The starting design is an antibody Fv that lies across the strands and helical face of its target, a HicB-like antitoxin domain-containing protein.

Target: MEFTAVYIEVPEGFIAFVEELPGVNTQGETLQEARENLQEATAMVLEANRELAEQSLAGKTVVKEQFVPVP

Starting design: VH: QVQLQQSGAEVKKPGSSVKVSCKASGGSFLMLQISWVRQAPGQGLEWMGGINPFFDTANYAQKFQGRVTITADESTSTAYMELSSLRSEDTAVYYCAQIKSNHYYFEYWGKGTLVTVSS VL: SYVLTQPPSASGTPGQRVAISCSGSNSKIGRYIVHWYQQLPGAAPKLLIYSNNKRASGVPDRFSGSNSGTSASLAISRLQSEDEADYYCAAADVLKYTWVFGGGTKVTVL

A model of the two together, with the target as the first chain:
Amino acid sequence: MEFTAVYIEVPEGFIAFVEELPGVNTQGETLQEARENLQEATAMVLEANRELAEQSLAGKTVVKEQFVPVP
Amino acid sequence: QVQLQQSGAEVKKPGSSVKVSCKASGGSFLMLQISWVRQAPGQGLEWMGGINPFFDTANYAQKFQGRVTITADESTSTAYMELSSLRSEDTAVYYCAQIKSNHYYFEYWGKGTLVTVSS
Amino acid sequence: SYVLTQPPSASGTPGQRVAISCSGSNSKIGRYIVHWYQQLPGAAPKLLIYSNNKRASGVPDRFSGSNSGTSASLAISRLQSEDEADYYCAAADVLKYTWVFGGGTKVTVL
């Protein structure tokens, strides 16, 4: 699965967000800064979600596997 | 460098509402995320909520849900915080502060607005 | 809701090291990003340490921060009289986009 980054030019820089991840957004004074910030913001949200899910699994017998959705 | 200019002190009666303003300068308002943090006399800091002006989305601390409304006016580069149904325990200094995206910290702070709630 | 706990006070003499702890209500502070703010008497708070351990612009190197995953700490080495202030840890919930402050620690320089 691929994520779609969107960059919107504003007077003093760029607003950035990921279409597939509600709430992931950031900014940059340049497009390059916005790209780097968006990579960081996305990683932070994905890791936070992973940690929250792992907590809910405590004490359960589970099967985990890597999952790549078909386009 | 962002500067945040807040409205002046207010004295209010219980049951009324107050609307505090926070005018931003020195940066692009649409790129600023503004939070409100209050501090009662002799007490600690308490986050109330914030707004992302570009997406016009506000979020609130659970304690204030239903009593606080945070808005932004792009044309004047001003954020507002309105607190309703005021009680004496709402007496506090109300700060606006700018959030640094990604890093989740309050980079620039206004000087604060004292709101006194008394009979 | 998530609660951050700090000692209410700390003290030292000039030149000493003072450390302030910040712990979460379920001892799992590592999911959060911790920042520290200094509030001088009569002033608005100002950023001191961000992203657990990075000093804000203009902050002396005698201020340092850490986050072990179960607890965060602010340390002030070579304590000076101007360090007498209130210090707050703060944490952001990355998923909810909300913030919580610790109760604050009053540092007294004796």
């Amino acid at each position: 699965m691929e994520f779609t980054a969107v960059y919107i030019e504003v007077p003093e820089g760029f607003i950035a967000f990921v279409e597939e991840l509600p709430g992931v957004n950031t900014q940059g004074e340049t497009l390059q800064e916005a790209r780097e910030n968006l990579q960081e913001a996305t990683a932070m949200v994905l890791e936070a979600n992973r940690e929250l899910a792992e907590q809910s699994l405590a004490g359960k017998t589970v099967v985990k596997e890597q999952f790549v959705p078909v386009p | 460098q962002v500067q945040l200019q807040q409205s002046g002190a207010e004295v209010k009666k219980p049951g009324s509402s107050v609307k505090v303003s926070c005018k931003a300068s020195g940066g692009s308002f649409l790129m600023l995320q503004i939070s409100w943090v209050r501090q009662a006399p002799g007490q600690g800091l308490e986050w109330m909520g914030g707004i992302n002006p570009f997406f016009d989305t506000a979020n609130y601390a659970q304690k204030f849900q239903g009593r606080v409304t945070i808005t932004a006016d792009e044309s004047t580069s001003t954020a507002y915080m309105e607190l309703s149904s005021l009680r004496s325990e709402d007496t506090a200094v109300y700060y606006c502060a700018q959030i640094k995206s990604n890093h989740y910290y309050f980079e620039y702070w206004g000087k604060g607005t004292l709101v006194t709630v008394s009979s | 809701s998530y609660v951050l706990t700090q000692p209410p006070s700390a003290s030292g003499t000039p030149g000493q090291r003072v450390a302030i702890s910040c712990s979460g209500s379920n001892s799992k502070i590592g999911r959060y990003i911790v920042h520290w703010y200094q509030q001088l008497p009569g002033a608005a708070p100002k950023l001191l340490i961000y992203s657990n351990n990075k000093r804000a612009s203009g902050v002396p190197d005698r201020f340092s921060g850490s986050n072990s995953g179960t607890s965060a700490s602010l340390a002030i080495s070579r304590l000076q009289s101007e360090d007498e202030a209130d210090y707050y840890c703060a944490a952001a919930d990355v998923l909810k986009y909300t913030w919580v402050f610790g109760g604050g620690t009053k540092v007294t320089v004796l």

Numbering runs sequentially along each chain. Heavy Met31, Phe54 and Phe55 cover the strands around target Ile15, while heavy Asn102 hydrogen-bonds to target Thr26, Asn37 and Glu40. Heavy Tyr104, light Val94 and light Leu95 follow the helix from target Met44 to Leu52. All structures and outcomes here are computed, and nothing has been measured in a lab.

## Trial 1: Heavy 31 and 52, light 31

Heavy M31L, heavy N52D and light R31Y leave predicted binding about the same and are not kept. Light Tyr31 rests against target Leu52, which the arginine only grazed, but heavy Asp52 loses the hydrogen bond to target Asn25. Heavy Leu31 gives up target Val10, Glu12 and Ile15 and reaches Glu29. Gains and losses may cancel.

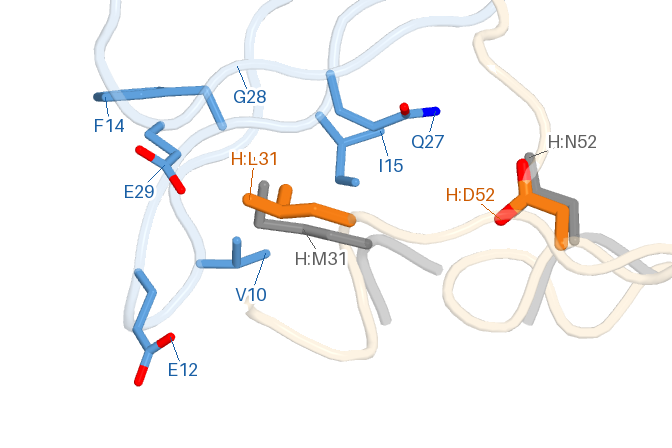
Heavy M31L and N52D near target Val10, Ile15 and Gln27, with old side chains gray, new ones orange and target residues blue. Throughout, dashed lines are the polar contacts of just the one model drawn; a bond that most other predictions lack is treated as absent in the text.

## Trial 2: Heavy 32 and 54, light 33

Together, heavy L32G, heavy F54V and light I33L are predicted to diminish binding sharply. No reliable complex emerges, so explanations are tentative. Valine may be too short to replace heavy Phe54 against target Ile8 and Ile15, and glycine may loosen its loop.

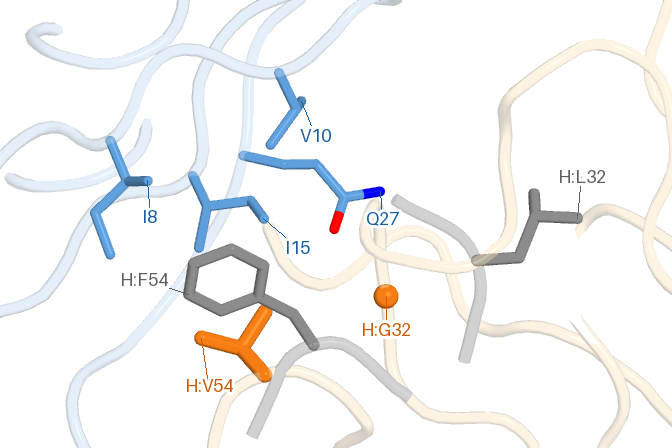
Heavy F54V and L32G with target Ile8, Val10, Ile15 and Gln27.

## Trial 3: Heavy 52 and 54, light 33

With heavy N52D, heavy F54Y and light I33V, predicted binding hardly moves, and the starting design stays. Heavy Tyr54 adds target Val10 to the ring's contacts, and light Val33 settles against target Met44. Possibly offsetting this, heavy positions 52 and 102 lose hydrogen bonds.

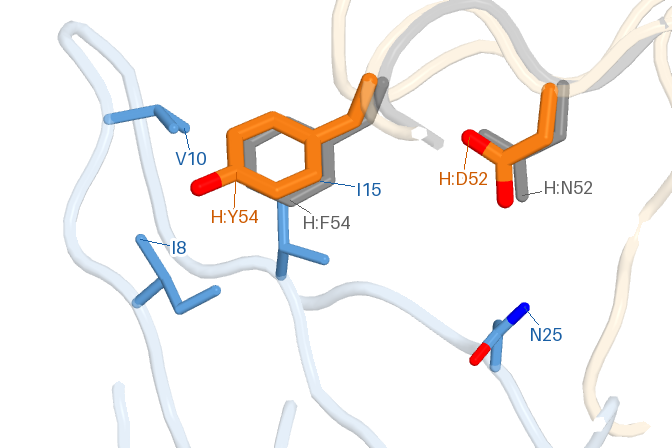
Heavy F54Y and N52D beside target Ile8, Val10, Ile15 and Asn25.

## Trial 4: Heavy 27, 28 and 31

Heavy G27R, S28N and M31F are predicted to diminish binding greatly, and the antibody's placement becomes uncertain. Heavy Met31 originally fits among target Val10, Gly13 and Gln27, where a rigid ring may be too bulky, though the other mutations could contribute.

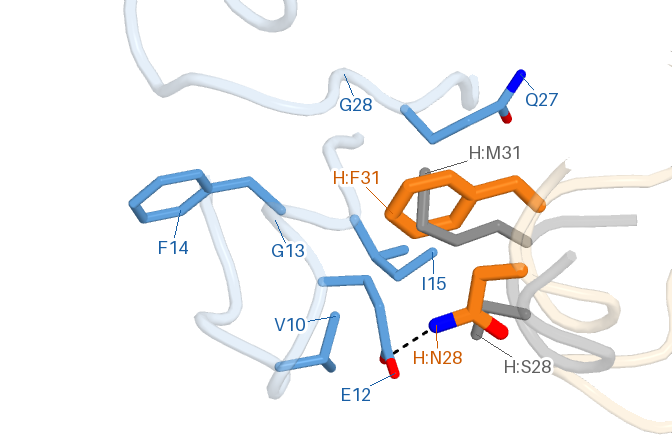
Heavy M31F and S28N near target Val10, Glu12, Gly13 and Gln27.

## Trial 5: Heavy 52

Heavy N52G alone is predicted to diminish binding severely, leaving no dependable pose. Glycine cannot make the side-chain hydrogen bond to target Asn25, but the aspartate variants lose that bond with little net cost. Extra flexibility in the loop carrying heavy Phe54 and Phe55 is a likelier cause.

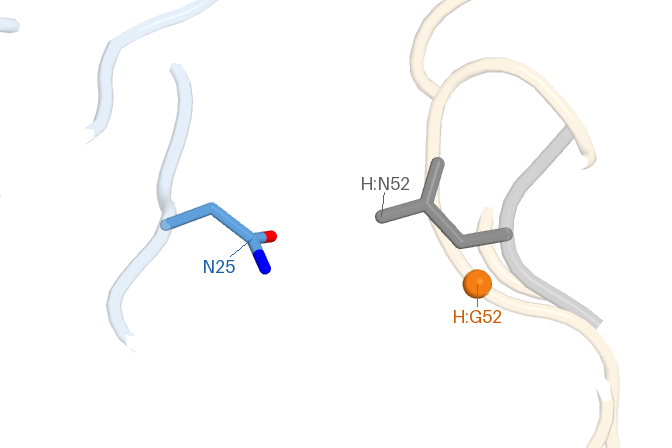
Heavy N52G beside target Asn25, with the variant laid onto the earlier design's pose.

## Trial 6: Heavy 54 and 55, light 31

A steep fall in predicted binding follows heavy F54S, heavy F55G and light R31E. The variant cannot be placed with confidence. Both rings covering target Ile8, Ile15 and Phe17 are gone, and serine and glycine probably cannot bury that hydrophobic patch.

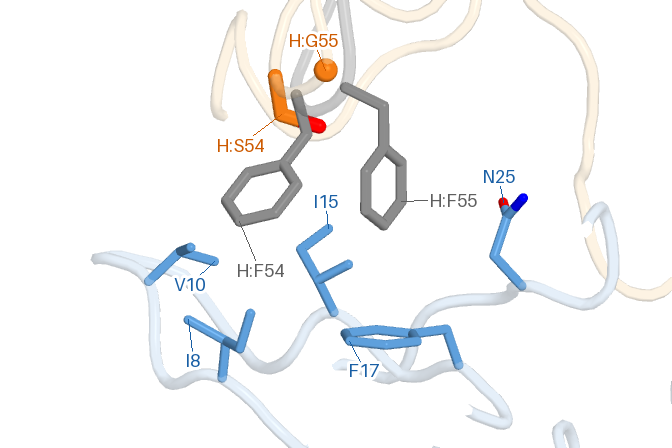
Heavy F54S and F55G overlaid on the earlier design's pose, near target Ile8, Ile15 and Phe17.

## Trial 7: Light 28

Light K28N is predicted to diminish binding. The lysine only brushes target Gln55 and the variant's pose is uncertain, so the contacts do not explain the loss.

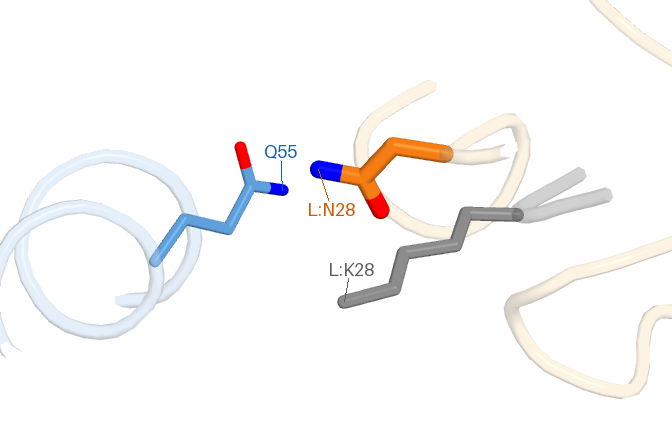
Light K28N beside target Gln55.

## Trial 8: Light 31

Light R31F diminishes predicted binding. The arginine skims target Glu51 and Leu52, while the phenylalanine variant has no trustworthy pose. A wholly nonpolar ring may suit this partly charged edge poorly.

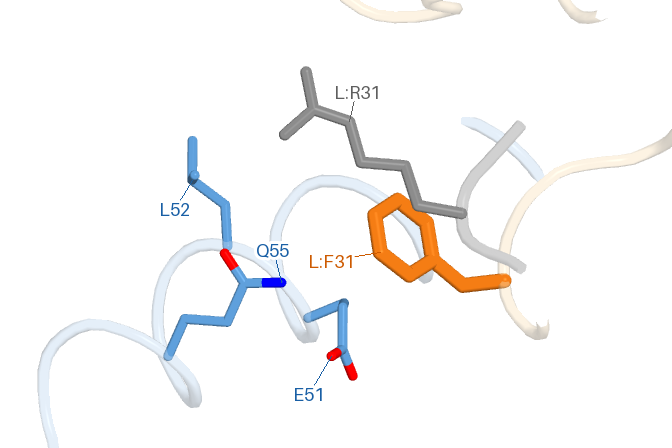
Light R31F near target Glu51, Leu52 and Gln55.

## Trial 9: Heavy 27, 32 and 102

Combining heavy G27F, L32Q and N102Q is predicted to diminish binding. The new contacts are unresolved, but glutamine's extra length could misalign the hydrogen bonds that heavy Asn102 makes to target Asn37 and Glu40.

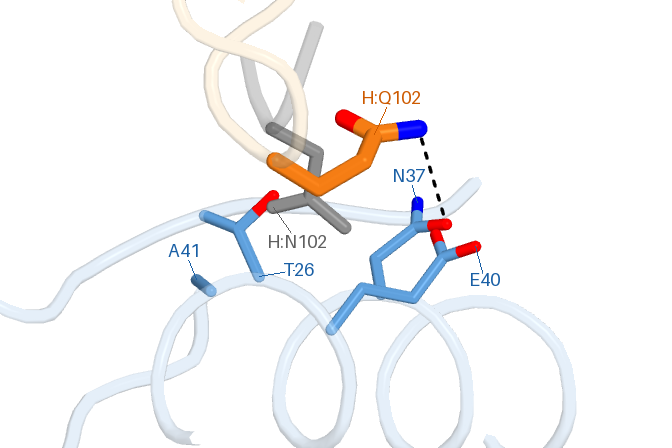
Heavy N102Q with target Thr26, Asn37, Glu40 and Ala41.

## Trial 10: Heavy 27 and 54, light 31

Heavy G27R, heavy F54Y and light R31Y are predicted to boost binding, making this the best design so far. Heavy Tyr54 keeps target Ile8 and Ile15 and adds Val10. Light Tyr31 replaces a glancing contact with packing against target Ala48 and Leu52, while heavy Arg27 only grazes target Glu12 and Glu29.

Broader aromatic packing plausibly helps, even as heavy Asn102 loses its bond to target Thr26. Both tyrosines also appear in earlier neutral combinations, however, so neither can take sole credit.

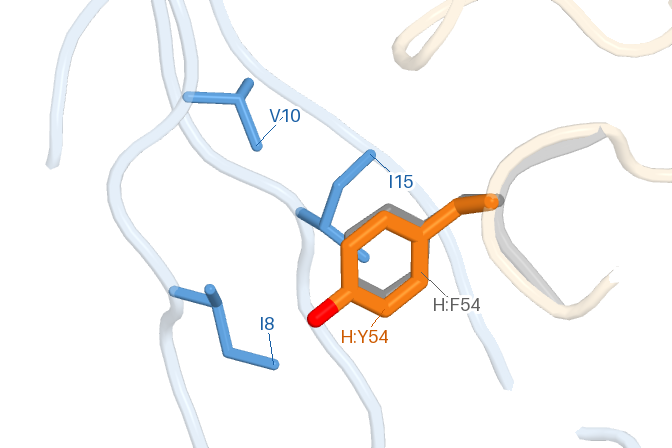
Heavy F54Y against target Ile8, Val10 and Ile15.

## Trial 11: Heavy 27, 31 and 54

Heavy M31I, with the reversions heavy R27G and Y54F, is predicted to diminish binding substantially against the new best. Heavy Ile31 touches target Ile15 and Gln27 but loses methionine's reach to Gly13, Gly28 and Glu29. Heavy positions 31 and 54 both release target Val10. Isoleucine's early branching may fit poorly, but its effect is entangled with the reversions.

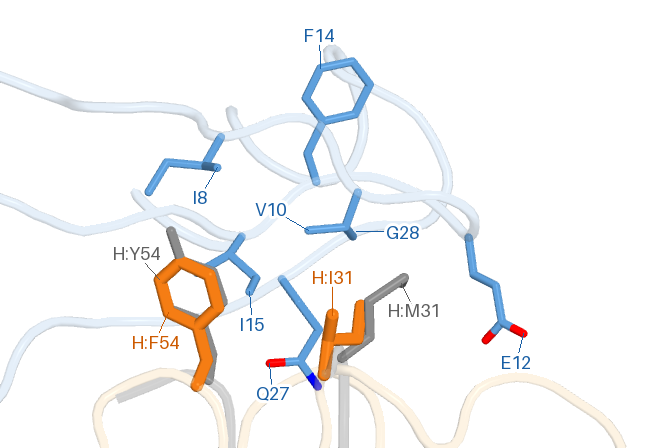
Heavy M31I and Y54F near target Ile8, Val10, Ile15 and Gln27.

## Trial 12: Heavy 30 and 102, light 33

Predicted binding drops sharply with heavy L30Q, heavy N102L and light I33L, and no clear pose remains. Leucine's side chain cannot reproduce heavy Asn102's hydrogen bonds to target Asn37 and Glu40. The light mutation may also disturb packing against target Met44.

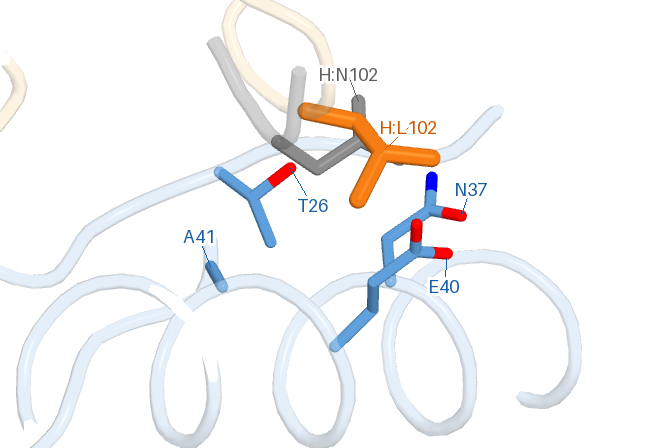
Heavy N102L with target Thr26, Asn37, Glu40 and Ala41.

## Trial 13: Heavy 31

On its own, heavy M31L is predicted to boost binding, and it is carried forward. Leucine retains target Gly13, Gln27 and Glu29 while letting go of Val10 and Gly28, so added contact is not the explanation. Perhaps a less flexible side chain costs less to hold in place.

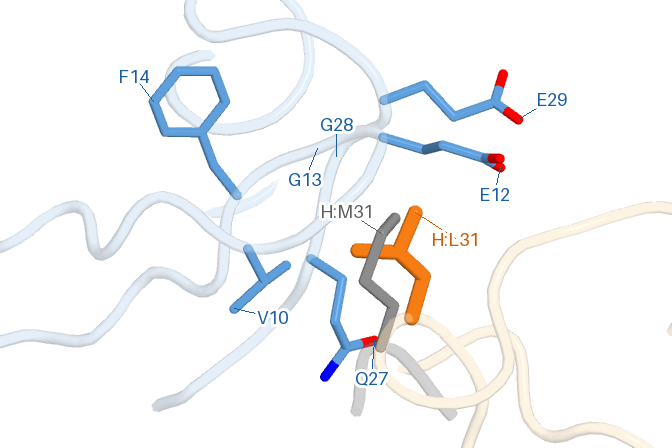
Heavy M31L among target Val10, Gly13, Gln27 and Glu29.

## Trial 14: Heavy 52 and 104, light 33

Heavy N52D, heavy Y104F and light I33V boost predicted binding, and all join the best design so far. Heavy Phe104 and light Val33 contact target Met44, as their predecessors did. Heavy Asp52 loses the bond to target Asn25, while heavy Ser101 gains packing against target Thr26. Dropping the ring's hydroxyl may suit the nonpolar methionine, but the contacts give no clear cause.

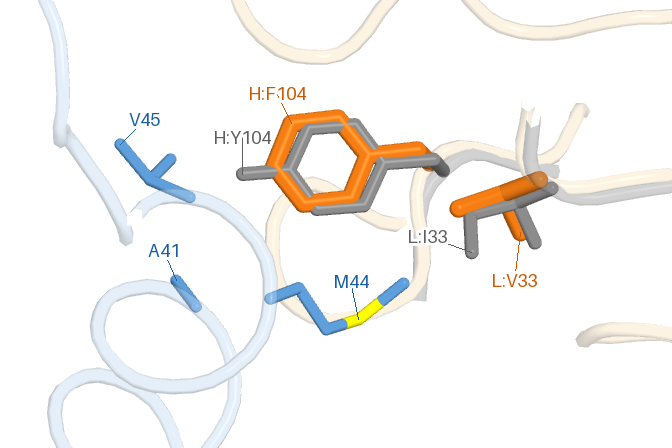
Heavy Y104F and light I33V around target Ala41, Met44 and Val45.

## Trial 15: Heavy 30 and 54, light 31

Heavy L30I, heavy Y54F and light Y31N are predicted to diminish binding. Both heavy positions keep their target partners. Light Asn31 trades packing against target Ala48 and Leu52 for a hydrogen bond to Gln55, which may be poor compensation for the lost ring.

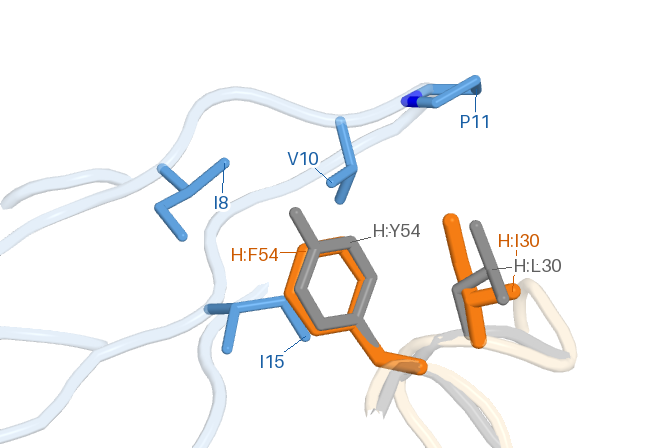
Heavy Y54F and L30I near target Ile8, Val10, Pro11 and Ile15.

## Trial 16: Heavy 107

Heavy E107D leaves predicted binding essentially unchanged and is not adopted. The charge is preserved, and neither side chain makes lasting contact with the target.

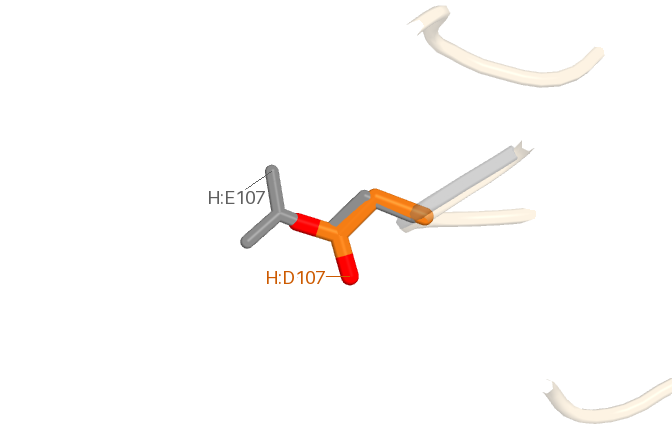
Heavy E107D, with no target residue close enough to draw.

## What this target wants

The best design overall comes from trial 14 and carries heavy G27R, M31L, N52D, F54Y and Y104F with light R31Y and I33V. Its interface is confidently modelled, and it is predicted to bind far better than the start.

Final design: VH: QVQLQQSGAEVKKPGSSVKVSCKASGRSFLLLQISWVRQAPGQGLEWMGGIDPYFDTANYAQKFQGRVTITADESTSTAYMELSSLRSEDTAVYYCAQIKSNHFYFEYWGKGTLVTVSS VL: SYVLTQPPSASGTPGQRVAISCSGSNSKIGYYVVHWYQQLPGAAPKLLIYSNNKRASGVPDRFSGSNSGTSASLAISRLQSEDEADYYCAAADVLKYTWVFGGGTKVTVL

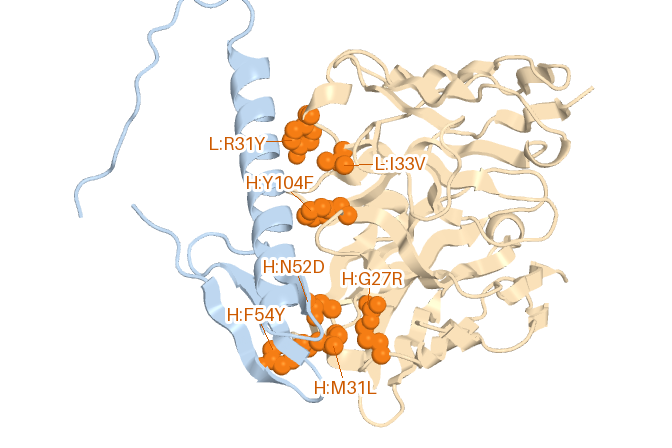
The final complex, with the target pale blue, the binder pale orange and side chains that differ from the start as orange spheres.

The predictions favor two hydrophobic patches around a polar center. On the strands, aromatic rings at heavy 54 and 55 cover target Ile8, Val10, Ile15 and Phe17. Nearby, leucine at heavy 31 is the only gain shown by a single mutation. In the center, heavy Ser101, Asn102 and His103 supply hydrogen bonds to target Thr26, Gln27, Asn37 and Glu40. On the helix, nonpolar heavy Phe104 and light Val33 meet target Met44, light Val94 and Leu95 cover target Val45, and light Tyr31 lies against target Ala48 and Leu52.

The predictions disfavor glycine at heavy 52, asparagine at light 28 and phenylalanine at light 31, each tested alone. Combined mutations argue more tentatively against shrinking the rings at heavy 54 and 55, replacing heavy Asn102, placing phenylalanine or isoleucine at heavy 31, or using leucine at light 33.